# Designing an antibody against a plasmid stabilization protein

Our target is a plasmid stabilization protein from Candidatus Roizmanbacteria.

Target sequence: MNYKLFYHPRSLKFLSKIERKTFLDLVEKIDNLIIIPWKIKQEIKKLPTAKNSYRLRVGKIRVVFEINHQNKIIYILDIDYRGNIY

Starting antibody Fv, numbered sequentially along each chain: VH: EVKLLESGGGLVKPGGSLKLSCTASGITFSNHAMSWVRQIPEKRLEWVASIHIGDVIVYPDSVAGRFTISRDNVRNILYLQMSSLRSEDTALYYCARGSAFYYWGQGTLVTVSS VL: DIVMTQAAFSNPVTLGTSASISCRSTKSLSSGNSNPRLYWYLQKPGQSPQLLIYQATLRLSGVPNRFSSSGSGTDFTLRISRVEAEDVGVYYCAQNLSGRYTFGGGTKLEIK

Predicted complex (target, then binder):
């Protein structure tokens, strides 16, 4: 599991604004995205709008991420509350 | 092959200081959770520090104020600065990567003794 | 902090039979609709710990399917069907409900 995590600046901005307990819960789930495969988790859905794009659910929060298997990168594109994000 | 390698352990007197390092091949530390976990002589495992994205740091009360976790993202090195060491800090110190501790190093031994 | 409790030894098992290892927490590890924040590790003699199970029930890729984990709330069980000699070691449970990990004392699995 040698995938690298990268965060889009808007995702970092979201992380900087949330409470510490919510932050620690959220980053635990994001960290575990490097443990592939995810298909048996109800919390992850493939997005129909782009290739290799997915949504992770953490309580009221949604994380949009993209995976590049060739370069072994998981890119955390956006984090927001449901209703504000796809 | 992914390997984590701890170093900097040794014998130190109570009240002393020691800085541990962890290096890696085949993975990077930036943006991932990185942790130090120690194994005490009774064979218990005890978590002692974590650093997360944005340098958000968490410690247990047993080491708060005495230990400092940090990382150098350019050199890909994780550190543990230990100060005010006590005999109960004697342990084998592991570096671990990820919130699930998916990768572990071999450990570096710290002995705190008069 | 949340205390994790394990018996220090399992009953010795015959190769090819089943073993069970229990773990109990002082606080519920359930988090809404998410899997409990519970992990299982194996430390084989002379080795570093290795991850077997994360988020209570999720088996790491490459871990044999004879390993399974169940439980909720405060009570969790790691089950090993058809125990093999390579399964010998100490099994640890750990929790991370709030970003502050605590480990059980470990349970040693022995072969008759």
């Amino acid at each position: 599991m040698n995938y690298k995590l990268f965060y889009h600046p808007r995702s970092l901005k979201f992380l900087s604004k949330i409470e510490r307990k919510t932050f620690l819960d959220l980053v635990e789930k994001i960290d575990n995205l490097i443990i592939i495969p995810w298909k048996i988790k109800q919390e992850i859905k493939k997005l129909p709008t782009a290739k290799n794009s997915y949504r992770l659910r953490v309580g009221k929060i949604r994380v949009v991420f993209e995976i590049n298997h060739q370069n072994k990168i998981i890119y955390i594109l956006d984090i927001d509350y449901r209703g504000n994000i796809y | 092959e992914v390997k984590l390698l701890e170093s900097g352990g040794g014998l130190v007197k109570p009240g002393g200081s020691l800085k541990l390092s962890c290096t890696a091949s085949g993975i990077t530390f930036s943006n991932h959770a990185m942790s130090w976990v120690r194994q005490i002589p009774e064979k218990r495992l005890e978590w002692v520090a974590s650093i997360h994205i944005g340098d958000v740091i968490v410690y247990p009360d047993s080491v708060a104020g005495r230990f400092t976790i940090s990382r150098d993202n350019v050199r890909n090195i994780l550190y543990l600065q230990m100060s005010s060491l006590r005999s109960e800090d004697t342990a084998l110190y592991y570096c671990a990567r990820g919130s699930a501790f998916y990768y572990w190093g071999q450990g570096t031994l710290v002995t705190v003794s008069s | 902090d949340i205390v994790m409790t394990q018996a220090a030894f399992s009953n010795p098992v015959t190769l090819g039979t089943s073993a069970s290892i229990s773990c109990r927490s002082t606080k519920s590890l359930s988090s809404g609709n998410s899997n409990p924040r519970l992990y299982w590790y194996l430390q084989k003699p002379g080795q570093s710990p290795q991850l077997l199970i994360y988020q209570a029930t999720l088996r790491l890729s490459g871990v044999p399917n004879r390993f399974s984990s169940s439980g909720s709330g405060t009570d969790f069980t790691l089950r090993i069907s058809r125990v093999e000699a390579e399964d010998v070691g100490v099994y640890y449970c750990a929790q991370n409900l709030s970003g502050r990990y605590t480990f059980g004392g470990g349970t040693k699995l022995e072969i008759k």

Every structure and binding outcome here is computed, and none is measured.

## The target's N-terminal strand and neighboring helices

Our first candidate is heavy-chain Asn31Ile + light-chain Asn96His + light-chain Ser98Gly. Asn31 hydrogen-bonds to the backbone of target Leu5 and rests against Tyr7, while the light-chain pair graze target Glu28 and Leu24. Modeling suggests that the binder loses affinity, so the starting design remains the current lead. His96 bonds to Glu28, but Ile31 and neighboring heavy-chain His32 both lack the earlier bonds to Leu5. That loosened hold on the strand may explain the loss.

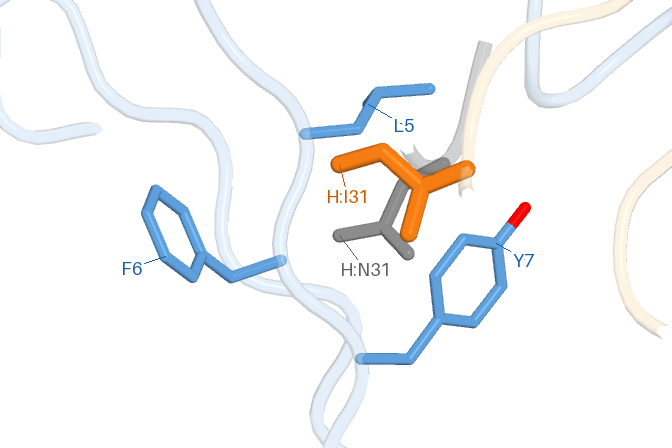
Heavy-chain Asn31Ile, with the old side chain gray, the new one orange, and target Leu5, Phe6 and Tyr7 blue. Throughout, dashed lines are the polar contacts of just the one model drawn; the text counts only contacts that most of the models share.

Next comes heavy-chain Ser30Asp + light-chain Ser34Arg + light-chain Tyr39Phe. Ser30 brushes target Leu5, while Ser34 and Tyr39 hydrogen-bond to target Glu43 and Glu28. Introduce these mutations and you get a steep decline in predicted binding. The antibody shifts, both bonds disappear, and Arg34 lands on target Phe6 and Tyr75. The lost bonds may have helped position the binder.

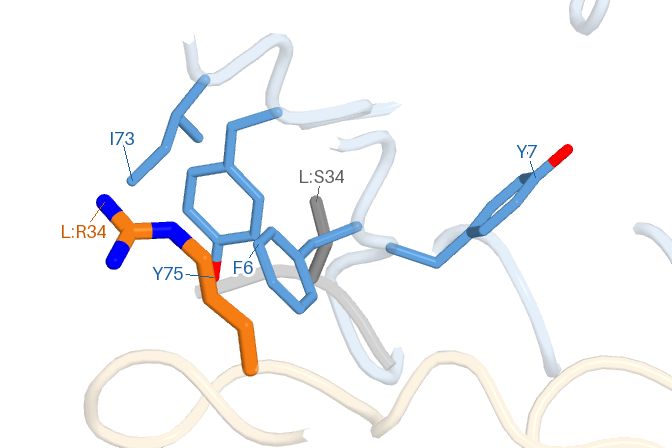
Light-chain Ser34Arg near target Phe6 and Tyr75, with the old binder laid onto the new pose.

Now take heavy-chain Ile27Val + Thr28Ser + Ile53Gln. The first two positions touch target Asn2 and Lys4, and Ile53 nestles among target Tyr7, Leu12 and Phe23. With these mutations, the binder is expected to grip far more loosely than the current lead. It cannot be placed reliably, so we have no new contacts to read, but polar glutamine plausibly suits that hydrophobic patch poorly.

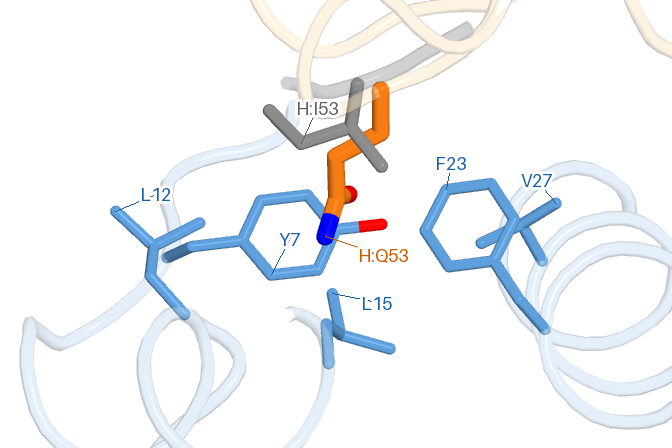
Heavy-chain Ile53Gln laid onto the earlier pose, beside target Tyr7, Leu12 and Phe23.

## The helix around target Glu28

Consider heavy-chain Ala100Pro + light-chain Tyr54Ile + light-chain Gly99Asn. Ala100 skims target Asn32 and Ile35, framework Tyr54 leans on Ile35, and Gly99 grazes target Leu24. The predicted outcome is a much less stable complex. Asn99 gains a bond to target Asp25, but Ile54 meets Asn32 instead of Ile35, and heavy-chain bonds to target Leu5 and Asp31 vanish. Proline may constrain CDR-H3, or the missing aromatic ring may matter.

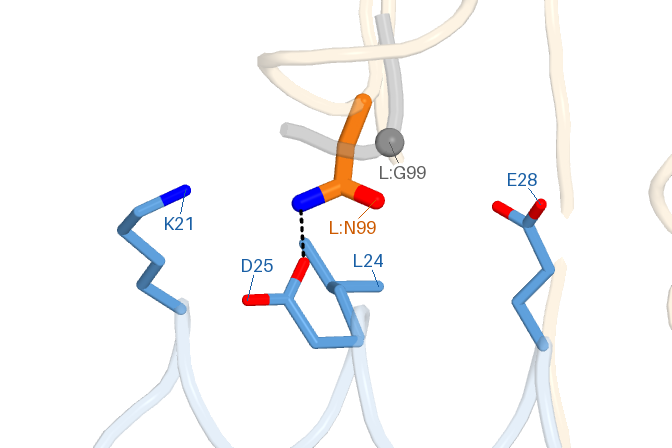
Light-chain Gly99Asn beside target Leu24, Asp25 and Glu28.

What about light-chain Arg37Thr + Leu58Arg + Ser98Asp? Arg37 forms salt bridges with target Asp25 and Glu28, though it sits near positive Lys29. Leu58 brushes target Ile40 and Lys41, and Ser98 brushes Leu24. Modeled engagement is essentially unchanged, and we keep the current lead. Thr37 gives up the bridges along with the repulsion, while Arg58 pairs with target Glu43 but approaches Lys41. These effects may cancel.

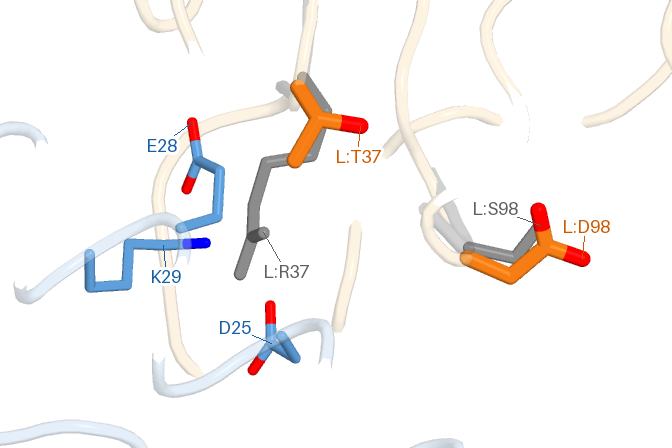
Light-chain Arg37Thr + Ser98Asp with target Asp25, Glu28 and Lys29.

We turn to heavy-chain Ala33Ile + His52Tyr + Tyr102Gln. Ala33 hardly reaches target Asp31, His52 lies on target Phe23, Leu24 and Val27, and Tyr102 touches target Met1. Modeling suggests a gain in affinity, and this candidate becomes the current lead.

Ile33 now covers target Val27, Glu28 and Asp31, bonding to Asp31 through its backbone. Tyr52 keeps histidine's contacts and adds a hydrogen bond to Glu28, although light-chain Tyr39 loses its own. Gln102 meets target Ile35. Fuller coverage of the helix is a likely explanation, though no single mutation can take the credit.

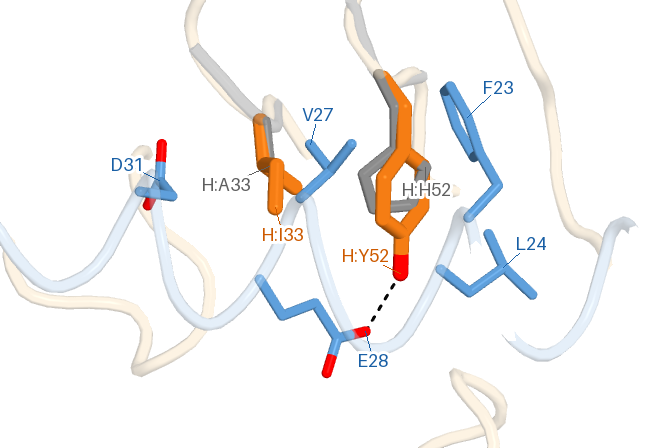
Heavy-chain His52Tyr + Ala33Ile against target Phe23, Leu24, Val27, Glu28 and Asp31.

## The heavy-chain loops

On this new background we try heavy-chain Ile53Ser + Arg97Ser + Tyr103Phe. Ile53 occupies the hydrophobic patch, now including target Val27, while Arg97 and Tyr103 bond to the target backbone from Met1 to Tyr3. Make these mutations and predicted binding falls sharply. No dependable arrangement emerges, perhaps because the new side chains sacrifice both hydrophobic bulk and the groups that held the N-terminus.

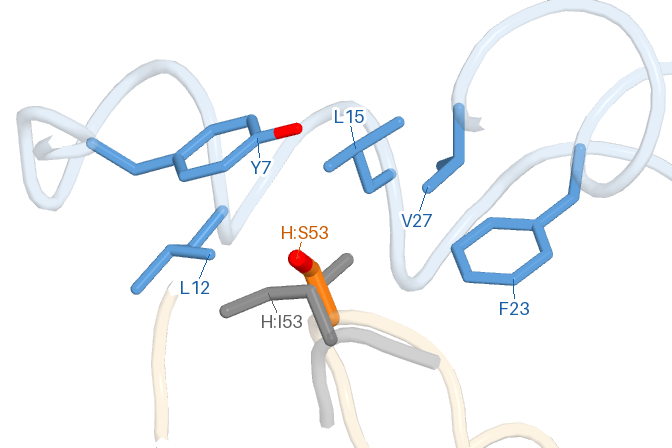
Heavy-chain Ile53Ser among target Tyr7, Leu12, Phe23 and Val27.

Our next candidate is heavy-chain Gly26Ser + heavy-chain Tyr52Ile + light-chain Ser34Asn. Gly26 grazes target Asn2, Tyr52 spans the helix, and Ser34 now hydrogen-bonds to target Lys29. This binder is predicted to hold on far more loosely than the current lead. Ser26 gains a backbone bond to Asn2, but Asn34 merely touches Lys29, Ile52 misses target Leu24 and Glu28, and heavy-chain Ile33 loses its bond to target Asp31. Isoleucine probably lacks the reach of tyrosine, and it has no hydroxyl to offer.

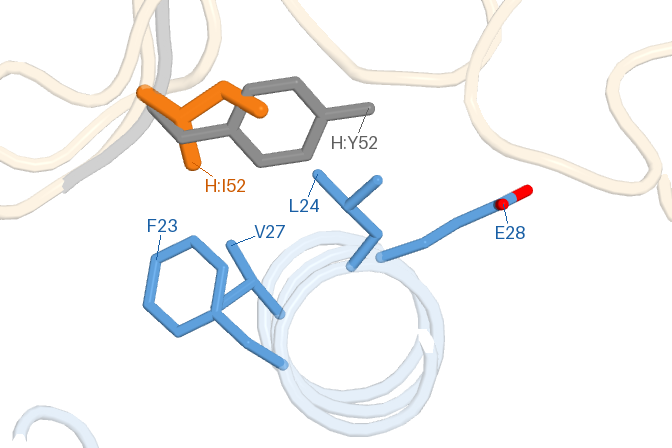
Heavy-chain Tyr52Ile beside target Phe23, Leu24, Val27 and Glu28.

Now consider heavy-chain Ile33Arg + heavy-chain Ile53Lys + light-chain Gln55Arg. The isoleucines cover the helix and hydrophobic patch, while Gln55 skims target Asn32 and Ile40. The computed result is a strongly destabilized complex, with no trustworthy placement to inspect. Despite the target's nearby acids, long charged side chains may be poor substitutes for snug hydrophobic packing.

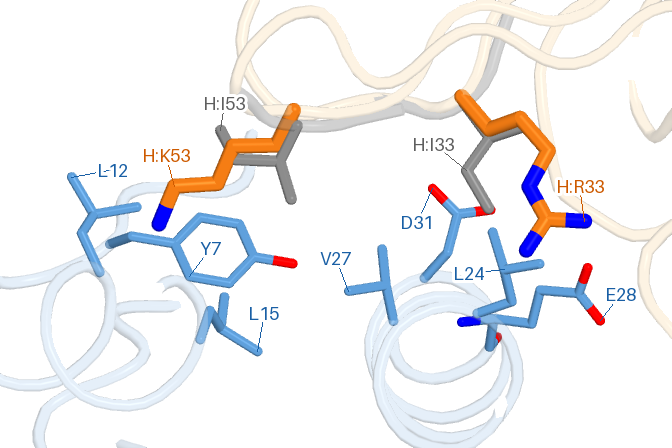
Heavy-chain Ile53Lys + Ile33Arg laid onto the earlier pose, near target Tyr7, Leu12, Val27, Glu28 and Asp31.

## The rim from target Glu28 to Asn32

Here is heavy-chain Ser99Trp + light-chain Tyr54Lys + light-chain Asn96Tyr. Ser99 bonds to target Asp31 and Asn32, Tyr54 rests on target Ile35, and Asn96 bonds to target Glu28. For predicted engagement, the outcome is a large loss. The antibody moves: Trp99 and Tyr96 press against Glu28, Lys54 bonds to target Asn2, and heavy-chain Asn31 leaves target Leu5. The two big rings may crowd the helix.

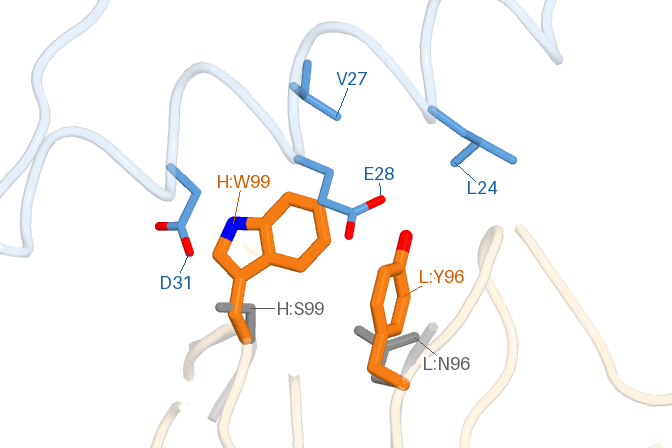
Heavy-chain Ser99Trp + light-chain Asn96Tyr near target Val27, Glu28 and Asp31, with the old binder laid onto the new pose.

Next is heavy-chain Ala100Ser + light-chain Ser34Asp + light-chain Gly99Ser. Ala100 and Gly99 only brush target Asn32 and Glu28, and Ser34 hydrogen-bonds to target Lys29. Modeling suggests that affinity rises, so all three mutations join the current lead. Ser100 bonds to Asn32, Asp34 forms a salt bridge with Lys29, and light-chain Ser99 bonds to Glu28 while touching target Leu24. Together, these small polar groups seem to satisfy the helix's side chains without crowding them.

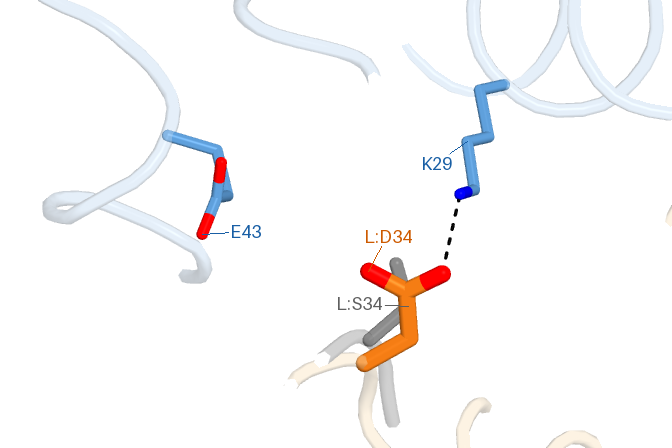
Light-chain Ser34Asp with target Lys29 and Glu43.

Then we have heavy-chain Ile57Thr + heavy-chain Ser99Ala + light-chain Arg37Lys. Ile57 bonds through its backbone to target Arg20, Ser99 bonds to target Glu28, Asp31 and Asn32, and Arg37 bridges target Asp25 and Glu28. Introduce these and you get no real shift in predicted binding, so the current lead stands. Thr57 and Ala99 keep the bonds made by their backbones, and Lys37 keeps the salt bridges. The serine hydroxyl appears dispensable here.

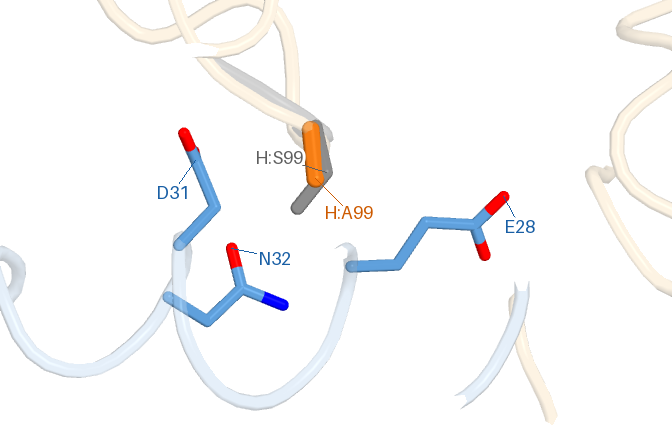
Heavy-chain Ser99Ala beside target Glu28, Asp31 and Asn32.

## The hydrophobic patch and the periphery

Take heavy-chain Ile53Val + heavy-chain Ser99Ala + light-chain Ser30Val. Ile53 sits in its patch, Ser99 bonds to the helix, and Ser30 has no lasting contact. Once these are made, the expected grip is about as tight as that of the current lead, which we keep. Val53 loses target Leu12 but retains Tyr7, Phe23 and Val27, apparently enough hydrophobic contact. Ala99 still lies on the helix, and Val30 stays clear of the target.

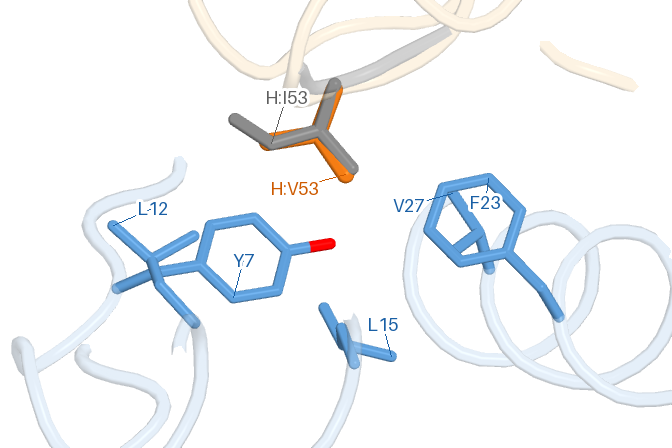
Heavy-chain Ile53Val among target Tyr7, Leu12, Phe23 and Val27.

Another candidate is heavy-chain Ile53Val + light-chain Asn35Leu + light-chain Ser98Asn. Unlike Ile53, neither light-chain residue touches the target consistently. The modeled complex is about as stable as before, and nothing is carried forward. Val53 repeats its packing, while Leu35 and Asn98 only graze target Ile40 and Lys21, probably too lightly to matter.

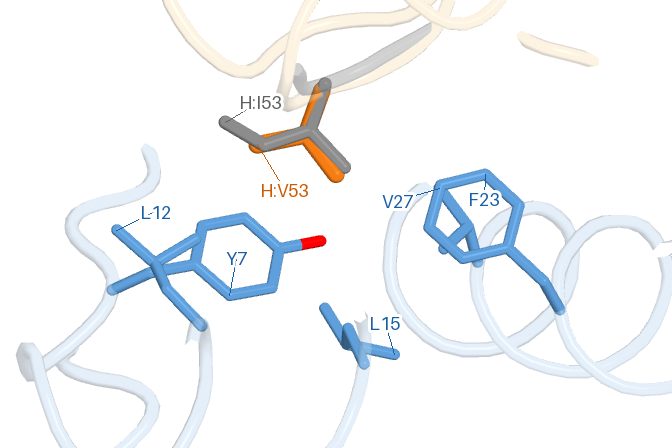
Heavy-chain Ile53Val with target Tyr7, Leu12, Leu15, Phe23 and Val27.

Now try heavy-chain Gly54Leu + heavy-chain Ile57Thr + light-chain Ser31Glu. Only Ile57 has a steady contact, its backbone bond to target Arg20. Predicted engagement shows no appreciable change, and the current lead stays. Thr57 preserves that bond, Glu31 finds no partner, and Leu54 reaches target Leu12, Leu15 and Ser16. The contacts do not explain why this extra packing brings no gain.

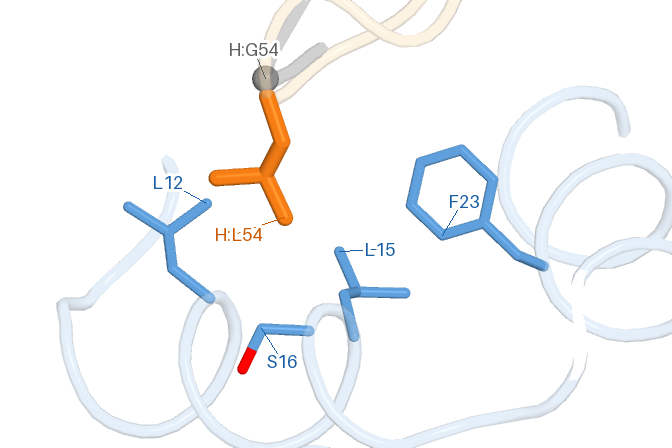
Heavy-chain Gly54Leu beside target Leu12, Leu15, Ser16 and Phe23.

## The whole interface

Our best design carries heavy-chain Ala33Ile + His52Tyr + Ala100Ser + Tyr102Gln and light-chain Ser34Asp + Gly99Ser. It is predicted to bind far better than the starting antibody, with a confidently modeled interface.

Final sequence: VH: EVKLLESGGGLVKPGGSLKLSCTASGITFSNHIMSWVRQIPEKRLEWVASIYIGDVIVYPDSVAGRFTISRDNVRNILYLQMSSLRSEDTALYYCARGSSFQYWGQGTLVTVSS VL: DIVMTQAAFSNPVTLGTSASISCRSTKSLSSGNDNPRLYWYLQKPGQSPQLLIYQATLRLSGVPNRFSSSGSGTDFTLRISRVEAEDVGVYYCAQNLSSRYTFGGGTKLEIK

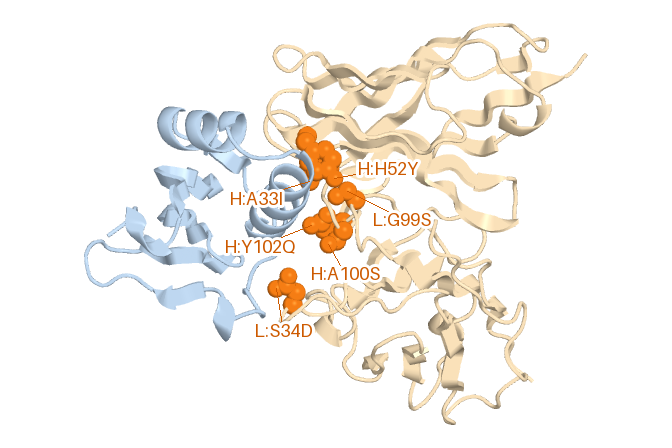
The final complex, with the target pale blue, the binder pale orange, and side chains that differ from the start as orange spheres.

So what does this target want? Since the mutations come in groups, each preference is an inference. The predictions favor a hydrophobic heavy-chain center: isoleucine at 33, tyrosine at 52 reaching target Glu28, and isoleucine or valine at 53. They also favor keeping heavy-chain Asn31, His32, Arg97 and Tyr103, which hydrogen-bond to the target's N-terminal backbone.

Around that center, they favor serines at heavy-chain 100 and light-chain 99, glutamine at heavy-chain 102, an acid at light-chain 34 facing target Lys29, and light-chain Tyr54 against target Ile35. They argue against polar or charged residues at heavy-chain 53, arginine at heavy-chain 33 or light-chain 34, and bulky rings at heavy-chain 99 or light-chain 96.